# Minibinder design against Spirochaetales phosphoribosyl-ATP pyrophosphatase

The target is phosphoribosyl-ATP pyrophosphatase from Spirochaetales.

Target sequence: MRDGLTLPLVVENRDGDILFALLINEKGYRKSIENNELWIINPDTGRLLPYDGEGVYISIEGHGTWYSAVLDLDKNSDNKESQADKIEVESPEILTHLYNVIHQRKIDMPEGSYTTHLFEKGLEKIKKKTGEEAIELILAEEREEIIYESADLIYHMMVLLEEHGINIEEVLAELKRREG

Starting binder: NLKGDQAMQLLLLYIAQGRPVNMSTIKELLKMSEEELDRRWLEGAKSFRRVNFTPEQKAIIREGRKIFAQ

This is the structural model for those sequences.
């Protein structure tokens, strides 16, 4: 299977201290590199999820039958002191904000952006990705997986809306109309 | 090397199962064939869970990693 066998993952601190072991598969290895964050297997459910513990992901290495990852735990310890990085956006304003970012990316087409890639490929690619994320959401069972797949679906829906020239506020207005 | 990586894999499984590990464990794993290492992993893999390492376990993992890489 493309996901690979569930194998041990040894987690190390940046200074070489060996900390603990988790579970991962080949899909988790690939997702960790792609997303620049550690993805691990929940042993009780077998589901692949982002690691939600302490530490900032640095790197991951495969060893055939086991994996090793490096986290920087010193940076995670400093999160409590950083007040400048607290950005809170209240719902539904986060939806409007995210859409505005996507809209701006359609205009700017920044090199290397995934959003740019979708717009360059066009409507059929965007439709396919949206359908894929919808299926992944339907198949998701863990709370964190459902949350991440829901966010991915919402993101791709907004890209689809932008490709059609539809602002998210039009969708929100329709939902409000149905409320009553 | 594949056999060394399989030995590391099984060492980690033993730790996760709560089995005592030491230098004798490393020597024992080195004597196993690839087939035996694979078989033992397949039999025990379902029991593997998150494990936080004790200082003694960290030391054995470091030694195993050095030795098995040979």

None of these binders has been made or assayed; all structures and binding effects are predictions.

## The first helix and target Thr65

The first variant is Q9A. Binder Gln9 lies against target Pro8 and Thr65 and hydrogen-bonds to the Thr65 backbone. The replacement is predicted to be advantageous, and the variant becomes the working design. Ala9 touches only Pro8, but new contacts appear elsewhere, including a hydrogen bond from binder Trp41 to the backbone of target Thr6. A small side chain may let its neighbours settle more closely.

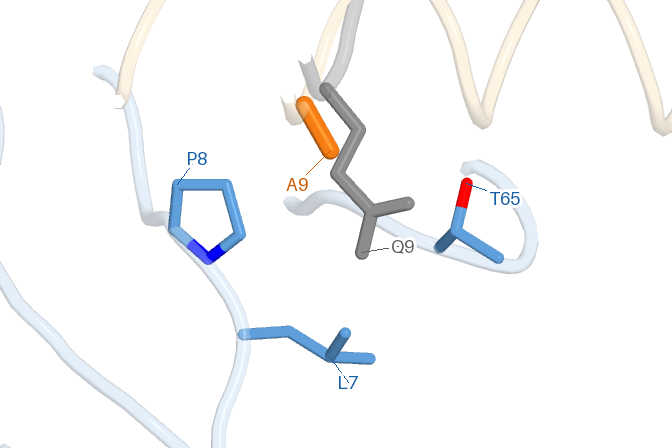
Q9A with target Leu7, Pro8 and Thr65, showing the old side chain in gray, the new one in orange and target residues in blue. Here and below, any dashes link polar atoms that lie close in one sampled model; the text counts only contacts that most of the models share.

Q6W changes a binder glutamine that rests on target Thr65 and bonds to it through the backbone. It is expected to enhance affinity and is carried forward. Trp6 keeps both interactions and reaches target Leu7, probably burying more nonpolar surface under its broad ring.

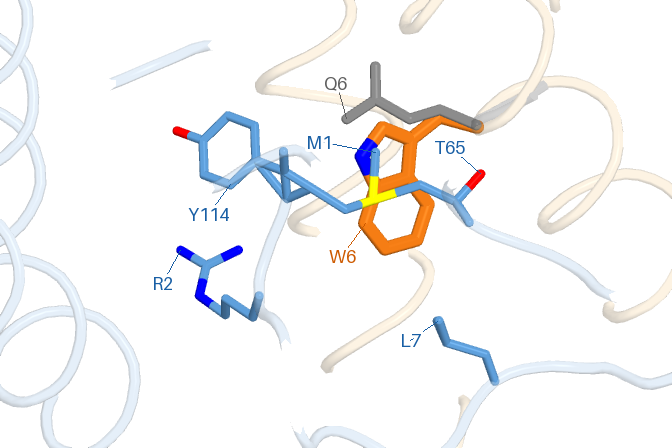
Q6W near target Arg2, Leu7 and Thr65, with the earlier binder superimposed on the new pose.

W6N exchanges that ring, on target Leu7 and Thr65, for a short amide. The predicted loss is large, and Trp6 stays. Asn6 adds a hydrogen bond to Thr65 but leaves Leu7, suggesting that a polar bond here cannot make up for hydrophobic coverage.

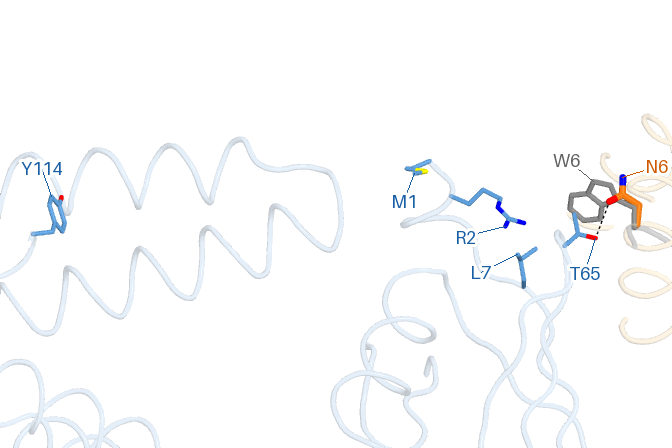
W6N with target Arg2, Leu7 and Thr65.

## The helices and the nonpolar surface around target Pro8

E43Q neutralizes a glutamate in the binder's third helix that has no lasting target contact. The replacement is predicted to be tolerated, with little change, and is not retained. Gln43 also stays clear of the target, so this charge seems to matter little.

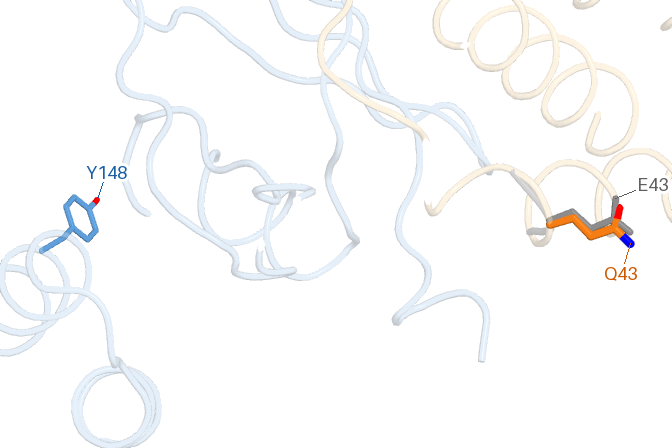
E43Q shown with target Tyr148.

M8Y+A9N+I61F alters binder residues that touch target Trp66, Pro8 and Ile18, respectively. The modelled interface deteriorates sharply, and the variant is dropped. All three contacts survive, while Asn9 bonds to the backbone of target Thr65 and Phe61 reaches target Val10. However, binder Leu12 loses Val10, and binder Trp6 loses its backbone bond. Crowding by the larger side chains is plausible, though no single replacement can be blamed.

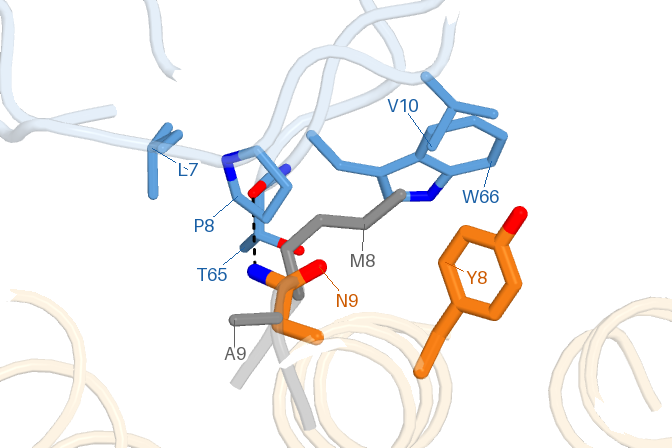
A9N and M8Y with target Pro8, Val10, Thr65 and Trp66.

L12K+D38E+K58A changes binder Leu12, which covers target Pro8 and Val10, along with binder Asp38 and Lys58, which form salt bridges with target Arg2 and Asp17. The combination is strongly disfavored by the calculation and is set aside. The binder can no longer be placed reliably, so its new contacts are unknown. Putting a charge on a nonpolar patch and removing the Asp17 bridge could both contribute.

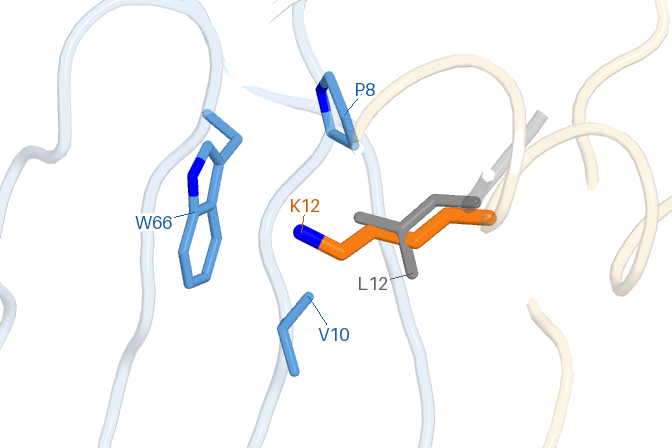
L12K with target Pro8, Val10 and Trp66.

F48W enlarges a binder loop residue seated among target Pro8, Ala21, Leu22 and Leu23. It is predicted to be severely damaging, so Phe48 remains. Trp48 meets the same residues, while neighbouring binder Arg49 loses target Pro43. The bigger ring may distort the loop, but the contacts hardly explain so large an effect.

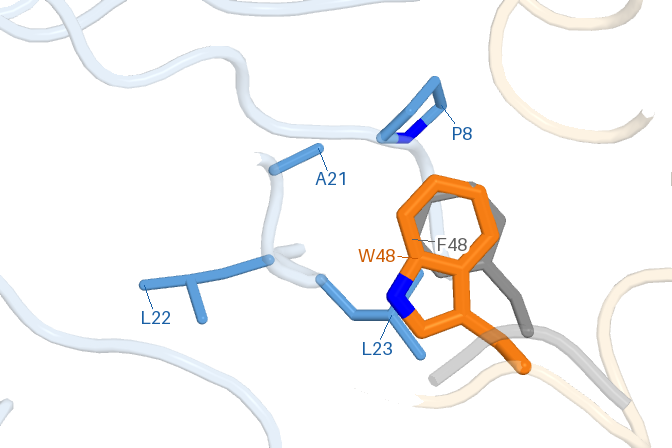
F48W among target Pro8, Ala21, Leu22 and Leu23.

## The third helix and the loop along target Phe20

In L37K+D38E+N52D, binder Leu37 starts without a stable target partner, Asp38 pairs with target Arg2, and Asn52 leans on target Phe20. The result is a predicted gain, and all three replacements enter the working design. Asp52 still touches Phe20, while neither Lys37 nor Glu38 holds onto the target. The Arg2 bridge disappears, as do binder Trp6's backbone bond and binder Phe48's contact with target Pro8. These contacts do not account for the gain, and its source among the three is unresolved.

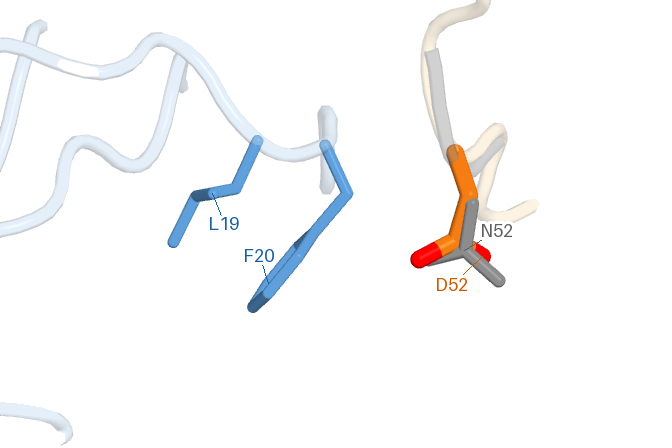
N52D beside target Leu19 and Phe20.

R50E+D52N+F53I reworks the binder loop, where Arg50 touches target Phe20 and Leu22, Asp52 touches Phe20, and Phe53 spans target Ile18 through Ala21. The variant is expected to reduce affinity and is not adopted. Glu50 keeps the same partners, but Asn52 only grazes the target, and Ile53 loses Ala21 while retaining the backbone bond to target Leu19. Thinner packing along the strand or the charge reversal at position 50 may be responsible.

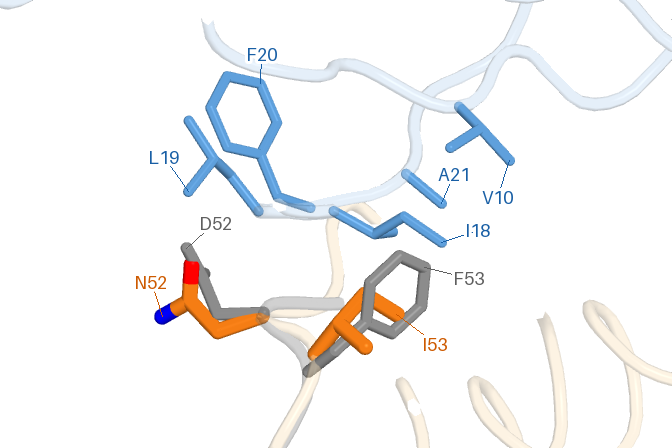
F53I and D52N with target Val10 and Ile18 through Ala21.

## The target surface around Leu7, Pro8 and Thr65

W6Q+A9R+W41Y involves binder Trp6, now on target Leu5, Leu7 and Thr65; Ala9, on target Pro8; and Trp41, on target Leu7, Pro8 and Leu23. The calculation disfavors it, leaving the working design unchanged. Gln6 merely brushes Thr65, Arg9 spreads to Leu7 and Thr65, and Tyr41 trades Leu23 for Leu5 while still bonding to target Thr6. Losing two large rings may outweigh the added contacts.

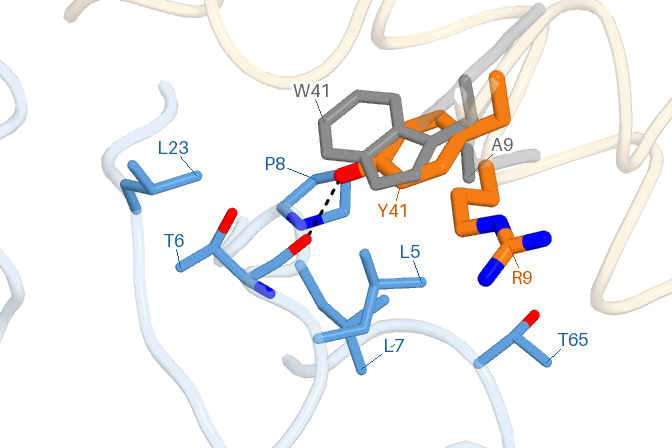
W41Y and A9R with target Leu5 through Pro8, Leu23 and Thr65.

M8V+L12M+F48V swaps three nonpolar binder residues: Met8 on target Trp66, Leu12 on target Pro8 and Val10, and Phe48 on target Ala21 through Leu23. A large predicted loss follows, and none is kept. Val8 and Met12 preserve their partners, whereas Val48 reaches only Leu23. An underfilled site at position 48 is a likely contributor, although this variant does not isolate it.

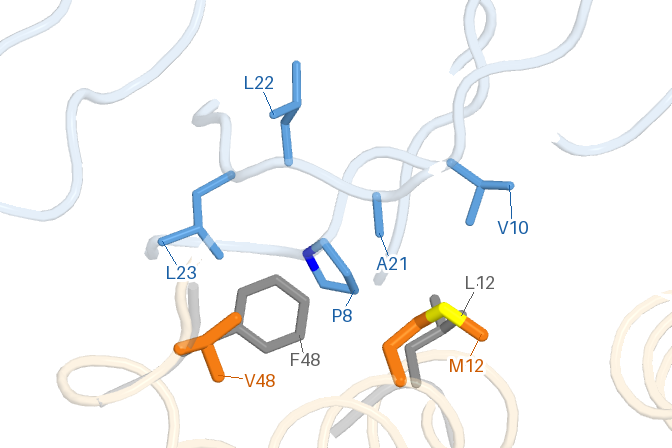
F48V and L12M with target Pro8, Val10 and Ala21 through Leu23.

G4L adds a side chain to a binder glycine that skims target Arg2 and Thr65. Predicted affinity is essentially unchanged, and Gly4 stays. Leu4 settles against Thr65, a contact perhaps too peripheral to help.

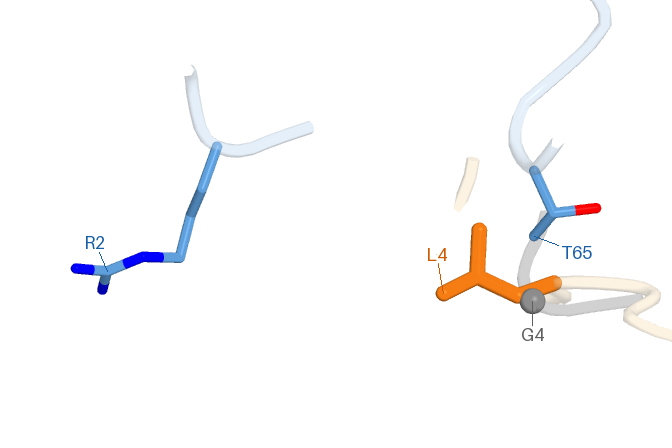
G4L near target Arg2 and Thr65.

## The target strand around Ala21 and its flanking aspartates

R50F replaces the binder arginine lying across target Phe20 and Leu22. It is predicted to be damaging and is discarded. Phe50 touches both residues, but binder Asp52 leaves Phe20 and binder Phe53 loses its backbone bond to target Leu19. A rigid ring may pull the loop away from the strand where flexible arginine does not.

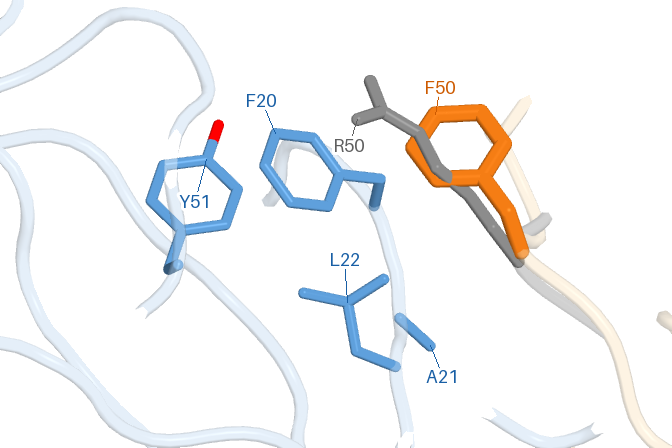
R50F with target Phe20, Ala21, Leu22 and Tyr51.

A45I enlarges a binder alanine in faint contact with target Leu23. The modelled interface neither improves nor deteriorates appreciably, so Ala45 is retained. Ile45 meets target Thr6 and Leu23, suggesting that there is room for bulk here but little reward for it.

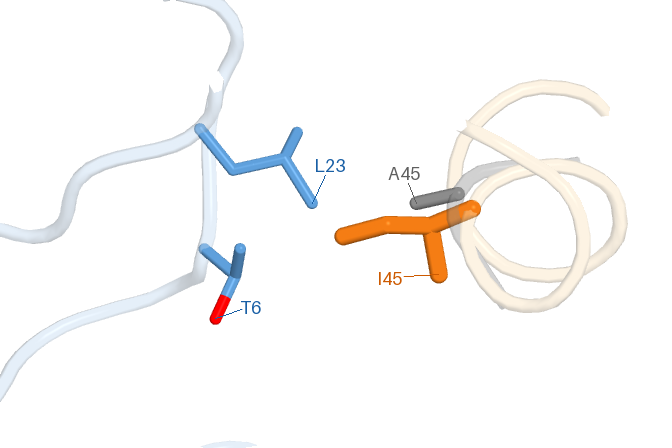
A45I with target Thr6 and Leu23.

L42Y+R49V+K58R changes binder Leu42, which just reaches target Leu5; Arg49, which touches target Pro43 and pairs with target Asp44; and Lys58, which engages target Asp17 and Ile18. The variant is expected to reduce affinity and is left out. Tyr42 sits more firmly on Leu5 and Arg58 keeps the Ile18 contacts, but Val49 only grazes target Ala21, and both salt bridges vanish. Their loss is a plausible cause, with the individual shares unknown.

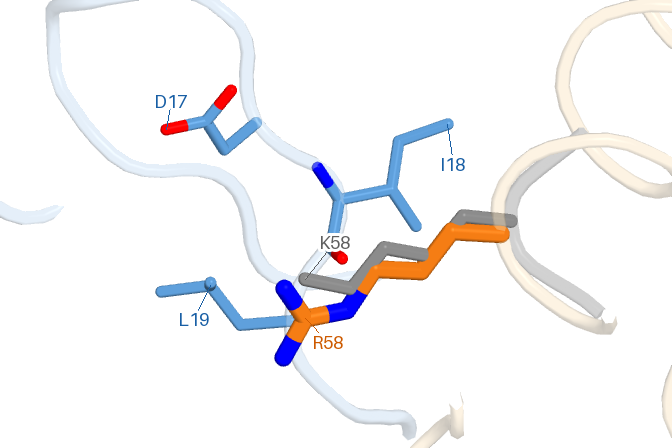
K58R beside target Asp17, Ile18 and Leu19.

F53Q puts an amide in place of the binder phenylalanine that covers target Ile18 through Ala21 and pairs with the Leu19 backbone. It is heavily disfavored by the calculation, and Phe53 stays. Gln53 engages only target Phe20, including a hydrogen bond to its backbone. Binder Asp52 loses Phe20, and binder Lys58 loses its bridge to target Asp17. The ring probably anchors both the loop and the following helix.

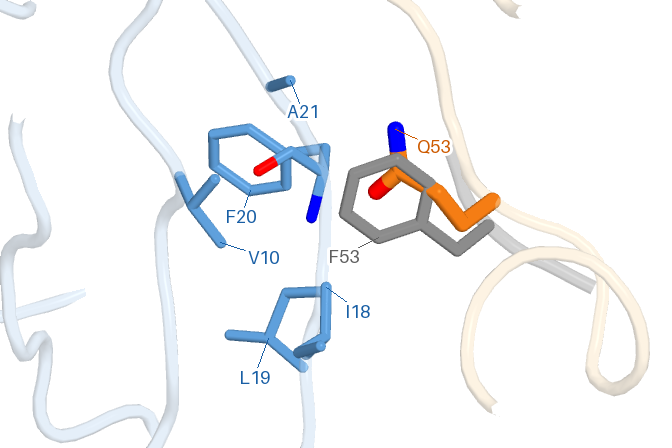
F53Q with target Val10 and Ile18 through Ala21.

## The whole interface

The best design carries Q6W+Q9A+L37K+D38E+N52D, with a large predicted gain over the starting binder.

Final binder: NLKGDWAMALLLLYIAQGRPVNMSTIKELLKMSEEEKERRWLEGAKSFRRVDFTPEQKAIIREGRKIFAQ

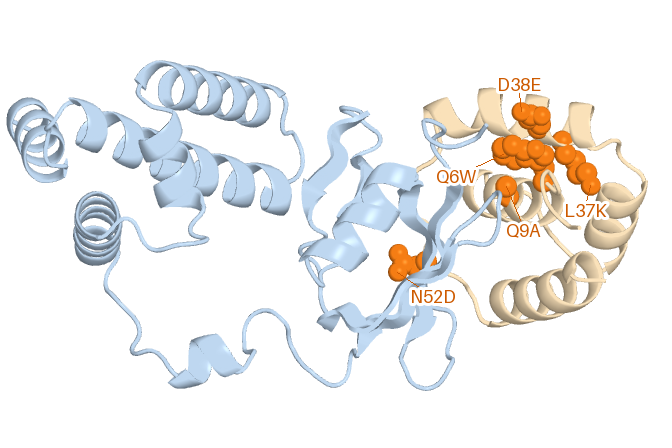
The final complex, with the target pale blue, the binder pale orange and side chains that differ from the start as orange spheres.

The predictions favor nonpolar coverage of two adjoining target surfaces. Around target Leu7, Pro8 and Val10, they prefer a large aromatic at binder position 6 and a small side chain at 9. Leu12 and Trp41 complete that cover, though they are varied only in combinations. Along target Ile18 through Leu23, they prefer phenylalanine at binder positions 48 and 53 and arginine at 50, with binder Val51 and Phe53 pairing backbone to backbone with the strand. Binder Arg49 and Lys58 appear worth keeping opposite target Asp44 and Asp17, again on combined evidence.

The calculations argue against polar amides at binder positions 6 and 53, resizing Phe48, an aromatic ring at 50 and, less certainly, a charge at 12. Extra nonpolar bulk at 4 or 45 brings no predicted benefit, so preserving the aromatic anchors and the loop's backbone pairing appears to matter more than adding contacts.